A nanobody against a four-helix bundle copper-binding protein

The target is a four-helix bundle copper-binding protein from Bacillaceae, possibly one domain of a longer chain, and the binder is a 112-residue nanobody. None of these designs has been made or tested, and all structures and binding effects are computed.

Target sequence: MAIERDKNIIELCISCKDMCADWLEEHNIKSPLQASNDCEKLMLECYDICSYTITALQRETPFAKEICQLCELICESCGNECTSSDSTQTQKCADLCYEVAESCRIRLF

Starting design: EVQLVESGGGLVQAGGSLRLSCVASGITFLKFANAWYRQPPGNERDWVATIFTTSTKYADSVKGRFTVSRDNAKNTLYLQMNSLEPEDTATYYCWDYRNRIWGQGTLVTVSS

Predicted structure:
């Protein structure tokens, strides 16, 4: 049984995953080994955790709490690392990562 | 040492207004996300509003009535609350995304 609040997390994670993918393509990062700075590394991490969180929550995982704790931490860290960029694209990605973290935090209350 | 201190809470009549402040020490709010949450008596903490680098977002229950802002020179986050309703009664907390810390909270009571 899916929880109504998890539907919002799933929707935000889909949007965030897609925006991270677009960002990585625009910055020509095709493999994990090509990431050279912390923002790039965290963008990859954010892409991966959002992708996992979507499928895990859709399957009604017994580990939803732990997954949301990790998703919150990774996405907030990505936001923190990338939000200082002069690039509007990067700032928007960082803001969306913050939104995912926020939705996860609300669930953990 | 990093601290957040909320103030501006109190007792107000329905329809009234309050402005909450959250002053940060040991950090700067510049370029980072900051949020207001609230905890109604006997309930879980709820999200109220977030100021991001490029935008602001509000919970549906407060849209049009509440405004989040920040003054980077004073290192202060604000929540302007207008048209207050008894359902807005809660302890209001600020949250700093960068350091992952809460303030101590300030109580707002809205009487009918």
């Amino acid at each position: 049984m899916a929880i109504e609040r998890d539907k919002n997390i799933i929707e935000l994670c889909i949007s965030c995953k897609d925006m991270c993918a677009d960002w990585l393509e625009e910055h020509n990062i095709k493999s994990p080994l090509q990431a050279s700075n912390d923002c790039e590394k965290l963008m990859l991490e954010c892409y991966d955790i959002c992708s996992y969180t979507i499928t895990a929550l859709q399957r009604e995982t017994p580990f939803a709490k732990e997954i949301c704790q990790l998703c919150e931490l990774i996405c907030e860290s990505c936001g923190n690392e990338c939000t200082s960029s002069d690039s509007t694209q990067t700032q928007k990605c960082a803001d969306l990562c913050y939104e995912v973290a926020e939705s996860c935090r609300i669930r953990l209350f | 040492e990093v601290q957040l201190v909320e103030s501006g809470g109190g007792l107000v009549q329905a329809g009234g207004s309050l402005r909450l402040s959250c002053v940060a020490s040991g950090i700067t709010f510049l370029k980072f996300a900051n949020a207001w949450y609230r905890q109604p008596p006997g309930n879980e903490r709820d999200w109220v509003a977030t100021i991001f680098t490029t935008s602001t977002k509000y919970a549906d229950s407060v849209k049009g009535r509440f405004t989040v802002s920040r003054d980077n020179a004073k290192n202060t986050l604000y929540l302007q609350m207008n048209s207050l309703e008894p359902e807005d009664t809660a302890t209001y907390y600020c949250w700093d995304y960068r350091n992952r810390i809460w303030g101590q909270g300030t109580l707002v009571t809205v009487s009918s």

Residues are numbered sequentially along each chain, not by an antibody scheme. The starting design sits against a mostly helical, largely acidic face of the target. In CDR1, K31 and F32 meet target T83, and A33 rests on target Y98. In CDR2, T50 hydrogen bonds to target E102, F52 lies across target D95, Y98 and E99, T53 and T54 engage target Q91 and D95, and K57 pairs with target E99.

In CDR3, W95 and Y97 contact target E76, with Y97 also reaching target N80, Y98 and E102, while R100 forms salt bridges to target E72 and E76. Framework residues Y37, R45, W47 and W102 together cover target E102, R105, I106 and F109. Every substitution below is in the binder. Each candidate is built on the best design so far and is set aside unless it improves on it.

Scoring F52P with R98K suggests much poorer binding, and no reliable pose emerges. F52 covered target D95, Y98 and E99, whereas binder R98 only grazed target N80. Proline removes the aromatic surface and constrains the CDR2 backbone, making it the likelier cause, though the two substitutions are not separated.

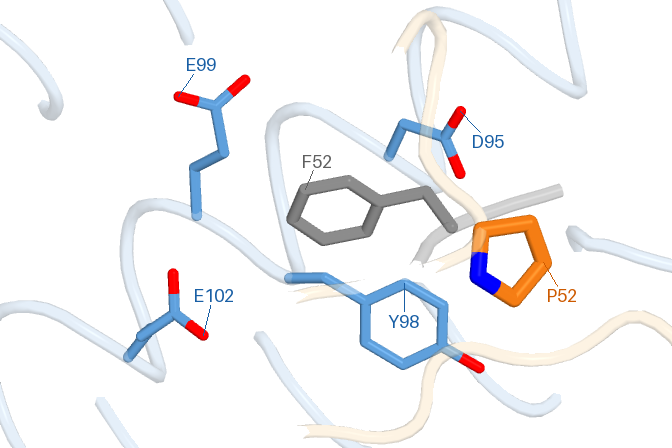
F52P, with the variant laid onto the earlier pose, near target D95, Y98, E99 and E102; in close-ups the old side chain is gray, the new one orange and target residues blue. In every panel, a dashed line is a polar contact in that particular model; the discussion ignores those that don't recur across predictions.

The T54N and Y97K candidate shows sharply reduced binding in the model and cannot be placed with confidence. T54 hydrogen bonded to target D95, and Y97 lay against target E76 and Y98 while bonding to E102. Lysine might seem suited to those glutamates, but it gives up the ring and could bring positive charge near target R105. Either substitution may be responsible.

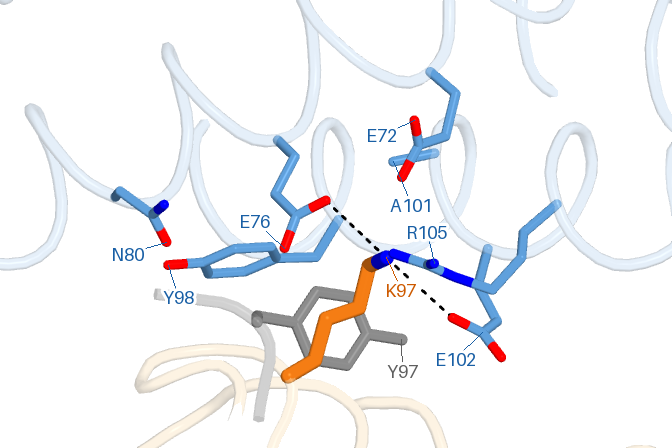
Y97K among target E76, N80, Y98, E102 and R105.

The candidate carrying F32D and R100Y behaves computationally as a severely compromised binder, with no dependable pose. Aspartate replaces a ring resting on target T83, and tyrosine cannot keep the salt bridges from R100 to target E72 and E76. Both changes make the binder more negative, which plausibly works against it on an acidic surface.

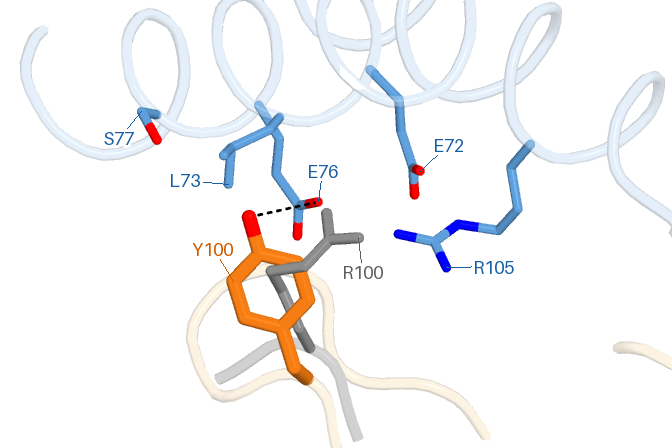
R100Y beside target E72, L73, E76 and R105.

T53S, compared with the best design so far, is predicted to reduce affinity. T53 in CDR2 hydrogen bonded to target T83, pressed against Q91 and reached D95 through its backbone. Serine retains only a hydrogen bond to target D95. The threonine methyl group probably adds packing and helps orient the hydroxyl.

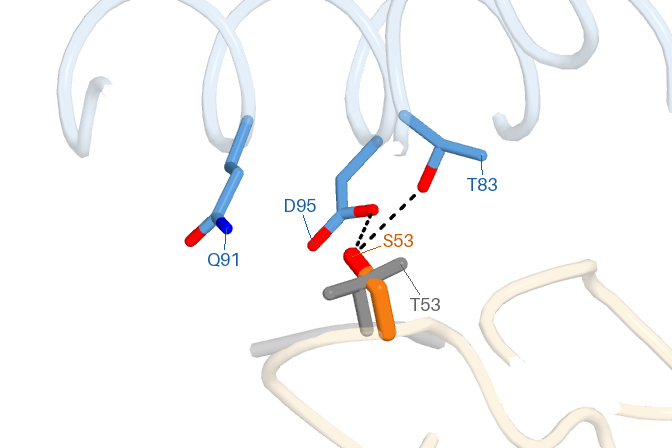
T53S with target T83, Q91 and D95.

Scoring F32H with Y97W suggests far weaker binding, without a trustworthy pose. Histidine puts a more polar ring where F32 met target T83. Tryptophan may be too bulky for the space Y97 occupied among target E76, Y98 and E102, but the pair leaves the cause open.

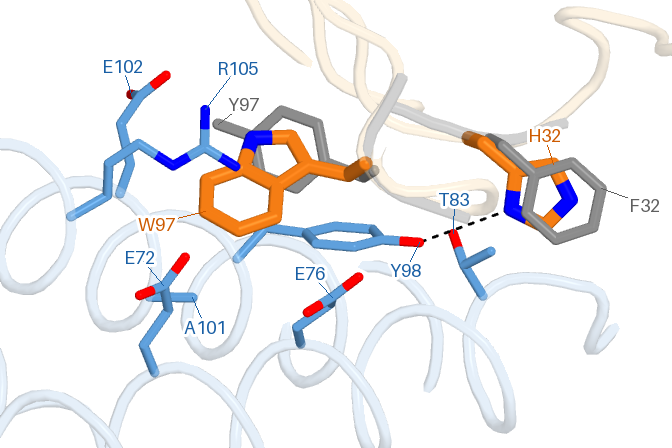
Y97W and F32H near target E76, T83, Y98, E102 and R105.

The F52P and T53I variant shows a large predicted loss of binding and no settled pose. Proline again removes the ring over target D95, Y98 and E99, while isoleucine lacks the hydroxyl that could bond to target T83. Both candidates containing P52 fare badly, which casts suspicion on it without isolating it.

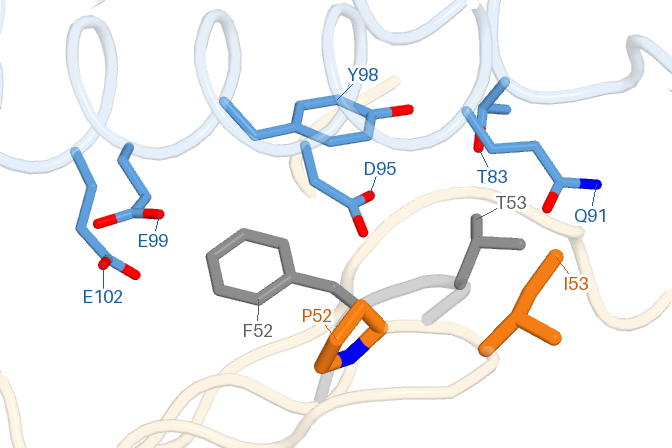
F52P and T53I, with the variant laid onto the earlier pose, near target T83, Q91, D95, Y98 and E99.

The candidate with F52L and T54L behaves as an improved binder in the model and becomes the best design so far. L52 covers target D95, Y98 and E99 as phenylalanine did, so an aromatic ring is not required there. L54 gives up the side-chain hydrogen bond to target D95 but keeps the backbone one, and extends its packing from target Q91 to K92.

Elsewhere, T53 gains a hydrogen bond to target D95, and Y97 now touches and bonds to target R105. Leucine may suit the aliphatic stems of these polar target side chains, although the credit belongs to the pair.

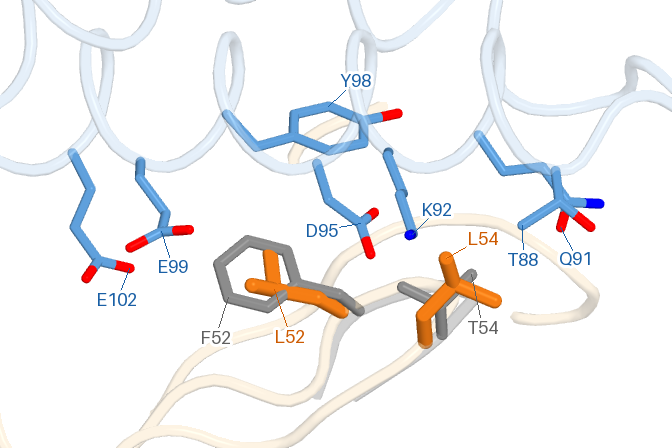
F52L and T54L against target Q91, K92, D95, Y98 and E99.

L54Y is predicted to lower affinity relative to the new best design. Tyrosine keeps the leucine's contacts with target Q91, K92 and D95, reaches T88 and adds a hydrogen bond to Q91. Far from this site, binder R100 loses its contact with target L73. The richer local contacts do not explain the decline, though the distant loss hints at a small shift in seating.

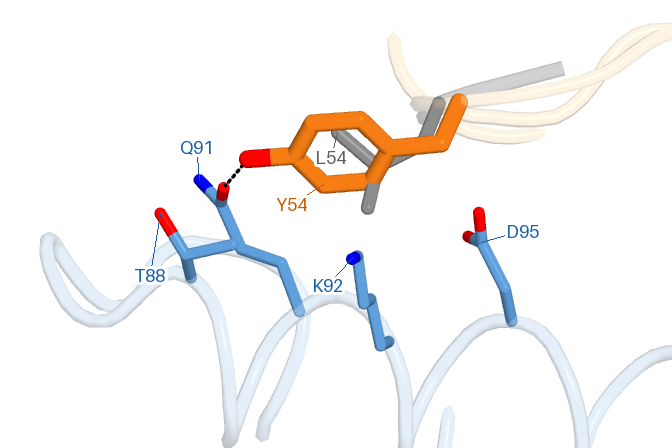
L54Y with target T88, Q91, K92 and D95.

Scoring Y97F suggests better binding, and the substitution is carried forward. Removing the hydroxyl ends the hydrogen bonds to target E102 and R105, but the ring lies against both, still covers E76 and Y98, and the backbone still bonds to N80. Framework Y37 now hydrogen bonds to target E102. The hydroxyl was apparently dispensable, perhaps because another donor can satisfy that glutamate.

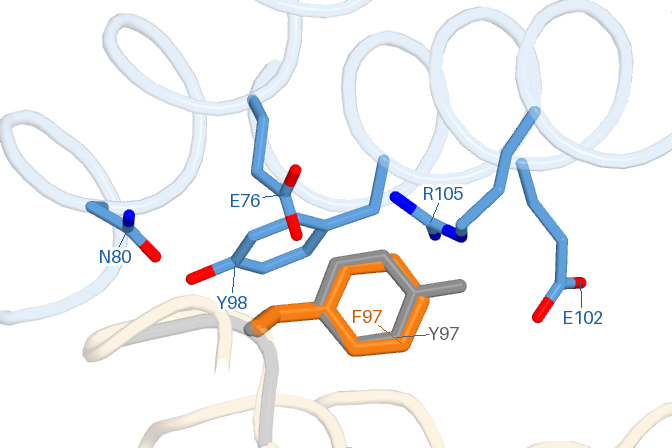
Y97F among target E76, N80, Y98, E102 and R105.

The K31R and L52V variant shows greatly reduced predicted binding, with its placement uncertain. K31 bonded to target T83 through its backbone, which arginine could in principle do too. Valine is shorter than leucine and branches next to the backbone, so it may cover target D95, Y98 and E99 poorly, but it is not examined alone.

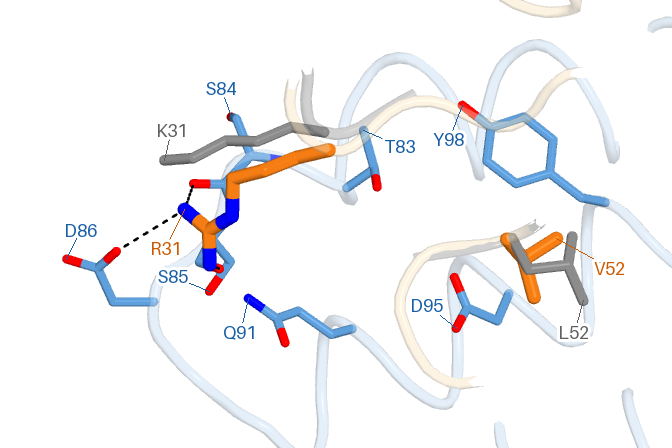
L52V and K31R near target T83, Q91, D95 and Y98.

Variant F32Y is modelled as a binder roughly equivalent to the best design so far, so F32 stays. Tyrosine keeps the contact with target T83 and also reaches N80. This CDR1 position seems to have room for a hydroxyl while gaining little from it.

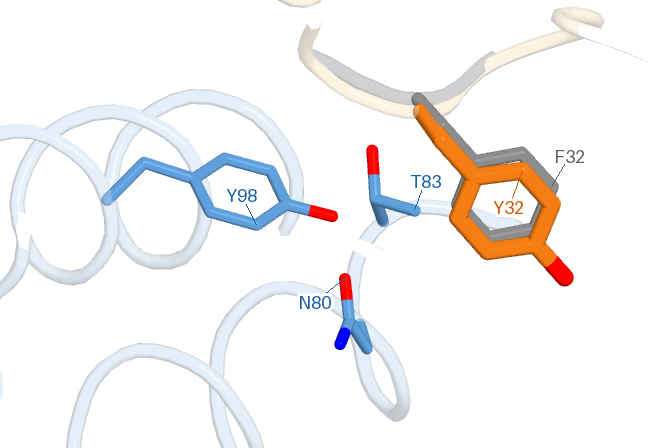
F32Y beside target N80, T83 and Y98.

F32L together with L52I is predicted to reduce affinity severely, and the model offers no reliable pose. Leucine replaces the ring on target T83, and isoleucine changes the shape of the side chain over target D95, Y98 and E99. Like valine, isoleucine is beta-branched, so shape may matter as much as hydrophobicity at binder position 52. A contribution from F32L cannot be excluded.

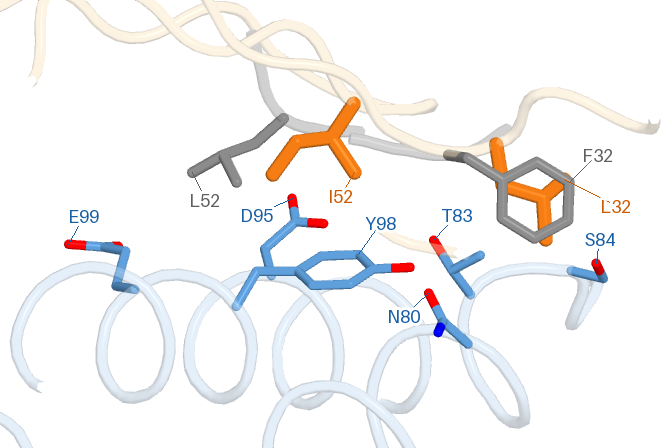
L52I and F32L near target N80, T83, D95, Y98 and E99.

Scoring L52R with R100S suggests much poorer binding, again with no dependable pose. Arginine offers charge to target D95 and E99, but replaces a compact hydrophobic contact with a long polar chain. Serine also removes the salt bridges from R100 to target E72 and E76 and its contact with L73. Either loss could account for the result.

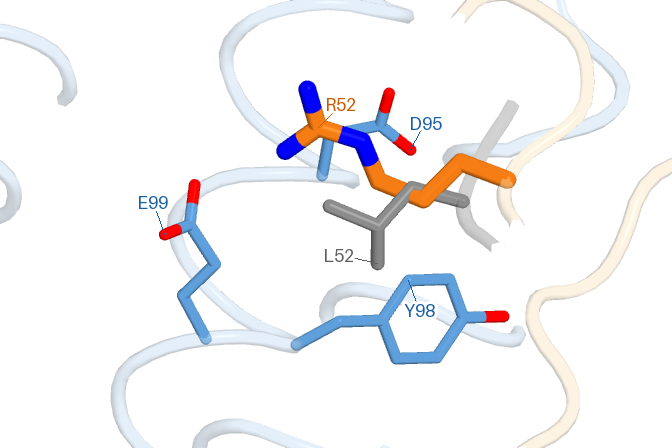
L52R, with the variant laid onto the earlier pose, beside target D95, Y98 and E99.

The F32G and F97A candidate shows improved binding in the model and becomes the best design so far. G32 only brushes target T83 and Y98. A97 loses the ring's contacts with target E102 and R105, but still meets E76 and Y98 and keeps its backbone bond to N80. Binder W95 now packs against target E76.

Other contacts disappear: the K31 backbone bond to target T83, the Y37 bond to target E102, and the packing of binder R98 on target N80. The contacts alone do not explain the gain. Removing both rings may let the loops settle more comfortably, but neither substitution can be credited separately.

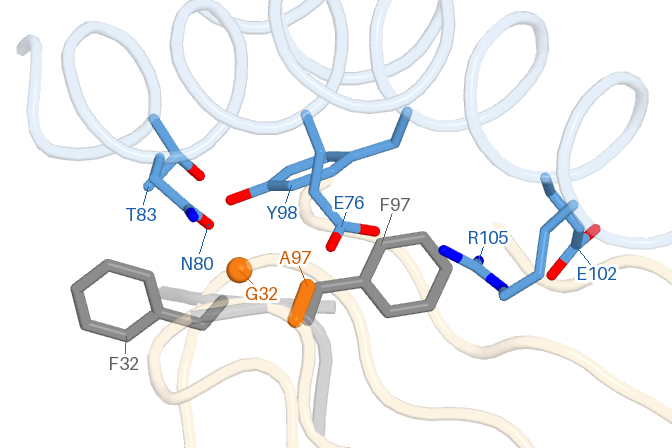
F97A and F32G with target E76, N80, T83, Y98, E102 and R105.

The candidate with A97I and R100Y behaves as a badly compromised binder in the prediction and has no convincing pose. Isoleucine adds branched bulk where A97 sat against target E76 and Y98, and tyrosine again removes the salt bridges to target E72 and E76. Every candidate lacking R100 fares badly, although each also carries another substitution.

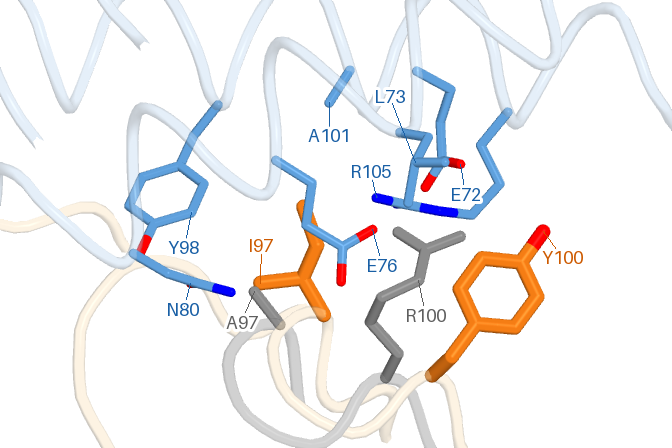
A97I and R100Y near target E72, L73, E76, Y98 and R105.

T50A is predicted to cut affinity sharply. T50 both packed against target E102 and hydrogen bonded to it. Alanine does neither, and the binder adopts a different pose in which A50 only skims target I106. As this is a single substitution, it suggests that the small polar contact helps fix the whole binder in place.

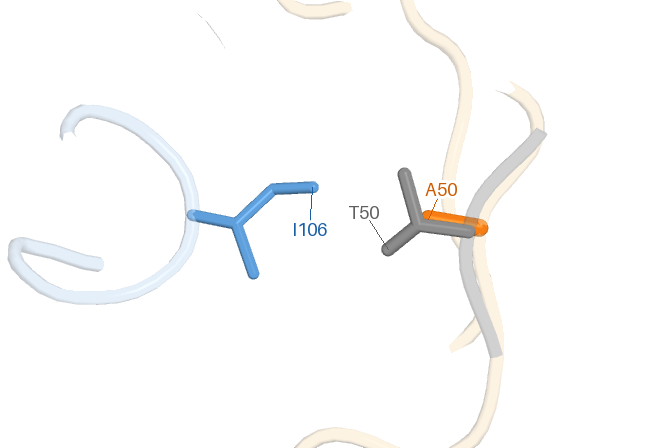
T50A beside target I106, with the old binder laid onto the new pose.

Scoring T53S with L54F suggests essentially unchanged binding, and neither is kept. S53 retains only the backbone bond to target D95, losing the side-chain bonds to T83 and D95 and the packing on Q91. F54 keeps the leucine's contacts and adds target T88. Since T53S alone was unfavorable earlier, phenylalanine may be compensating, though the surrounding design has also changed.

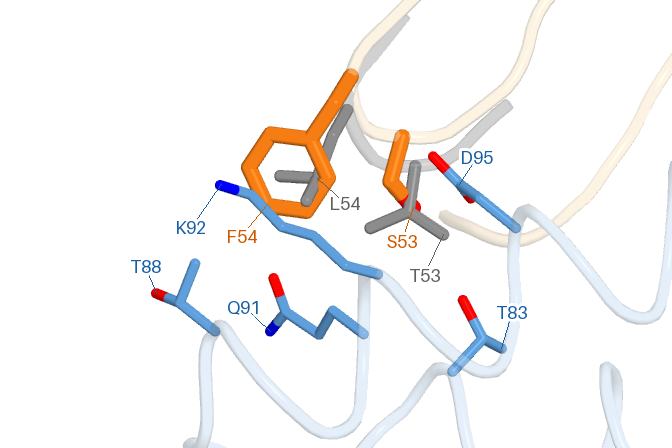
L54F and T53S with target T83, T88, Q91, K92 and D95.

The A33T variant shows much weaker modelled binding. A33 rested on target Y98, whereas T33 contacts D95 and E99 and hydrogen bonds to E99. Binder W95 loses its hydrogen bond to target E76. The changed partners suggest that the larger side chain pushes the binder out of register, at a cost the new bonds do not repay.

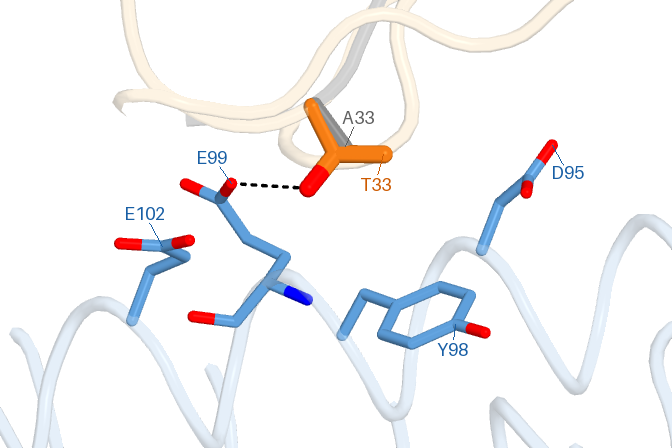
A33T near target D95, Y98, E99 and E102, with the old binder laid onto the new pose.

The candidate with A33I and L54G is computed to be a heavily compromised binder. I33 still meets target Y98, but G54 loses the packing on target Q91 and K92 and the backbone bond to D95. T53 also lets go of target T83 and Q91, and W95 no longer packs on target E76. Crowding at binder position 33 and loss of support for CDR2 could both contribute.

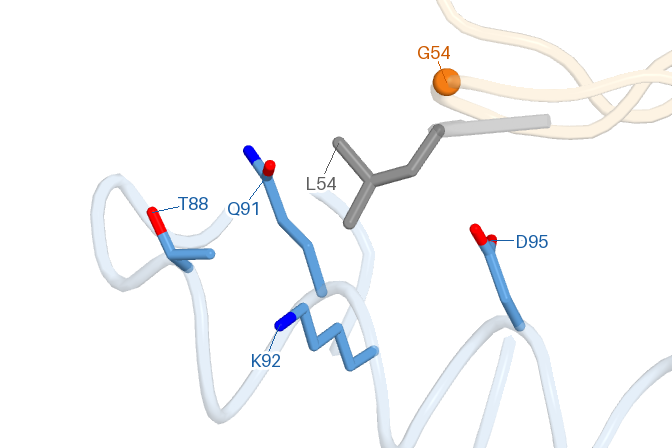
L54G with target T88, Q91, K92 and D95.

The best design overall carries F32G, F52L, T54L and Y97A, the last reached by way of phenylalanine. It is predicted to bind far better than the starting design, with a confidently modelled interface.

Final design: EVQLVESGGGLVQAGGSLRLSCVASGITFLKGANAWYRQPPGNERDWVATILTLSTKYADSVKGRFTVSRDNAKNTLYLQMNSLEPEDTATYYCWDARNRIWGQGTLVTVSS

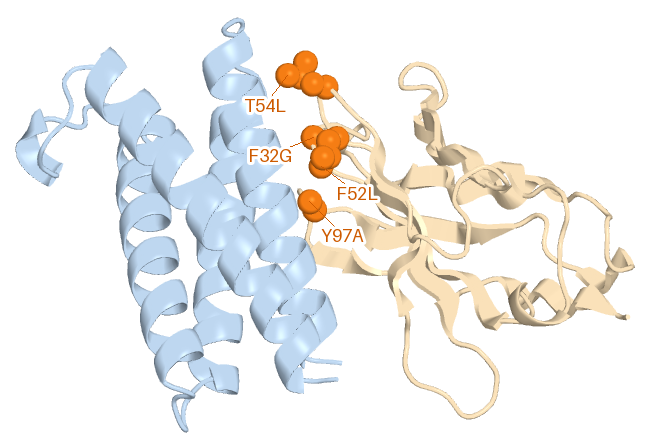
The whole final complex, with the target pale blue, the binder pale orange and side chains that differ from the start as orange spheres.

For this target, the predictions favor a few well-placed polar contacts with modestly sized side chains between them. The clearest single-substitution evidence supports binder T50 against target E102, T53 among target T83, Q91 and D95, and a small A33 on target Y98. Leucine is favored at binder position 52, over target D95, Y98 and E99, and at 54, along target Q91 and K92, where phenylalanine may also serve. At binder position 97, the backbone bond to target N80 persists from tyrosine to alanine, and alanine there does best, in combination with G32.

The predictions also favor keeping R100 opposite target E72 and E76, though that evidence comes from paired changes. Binder W95 on target E76 and R105, K57 on target E99, and framework Y37, R45, W47 and W102 over target E102, R105, I106 and F109 remain in the interface but were never varied.

They disfavor shortening binder T50 or T53, enlarging A33, and tyrosine at 54. Less certainly, they argue against proline, arginine or beta-branched residues at 52, and lysine, tryptophan or isoleucine at 97. Extra contacts or hydrogen bonds alone are a poor guide to predicted affinity on this surface.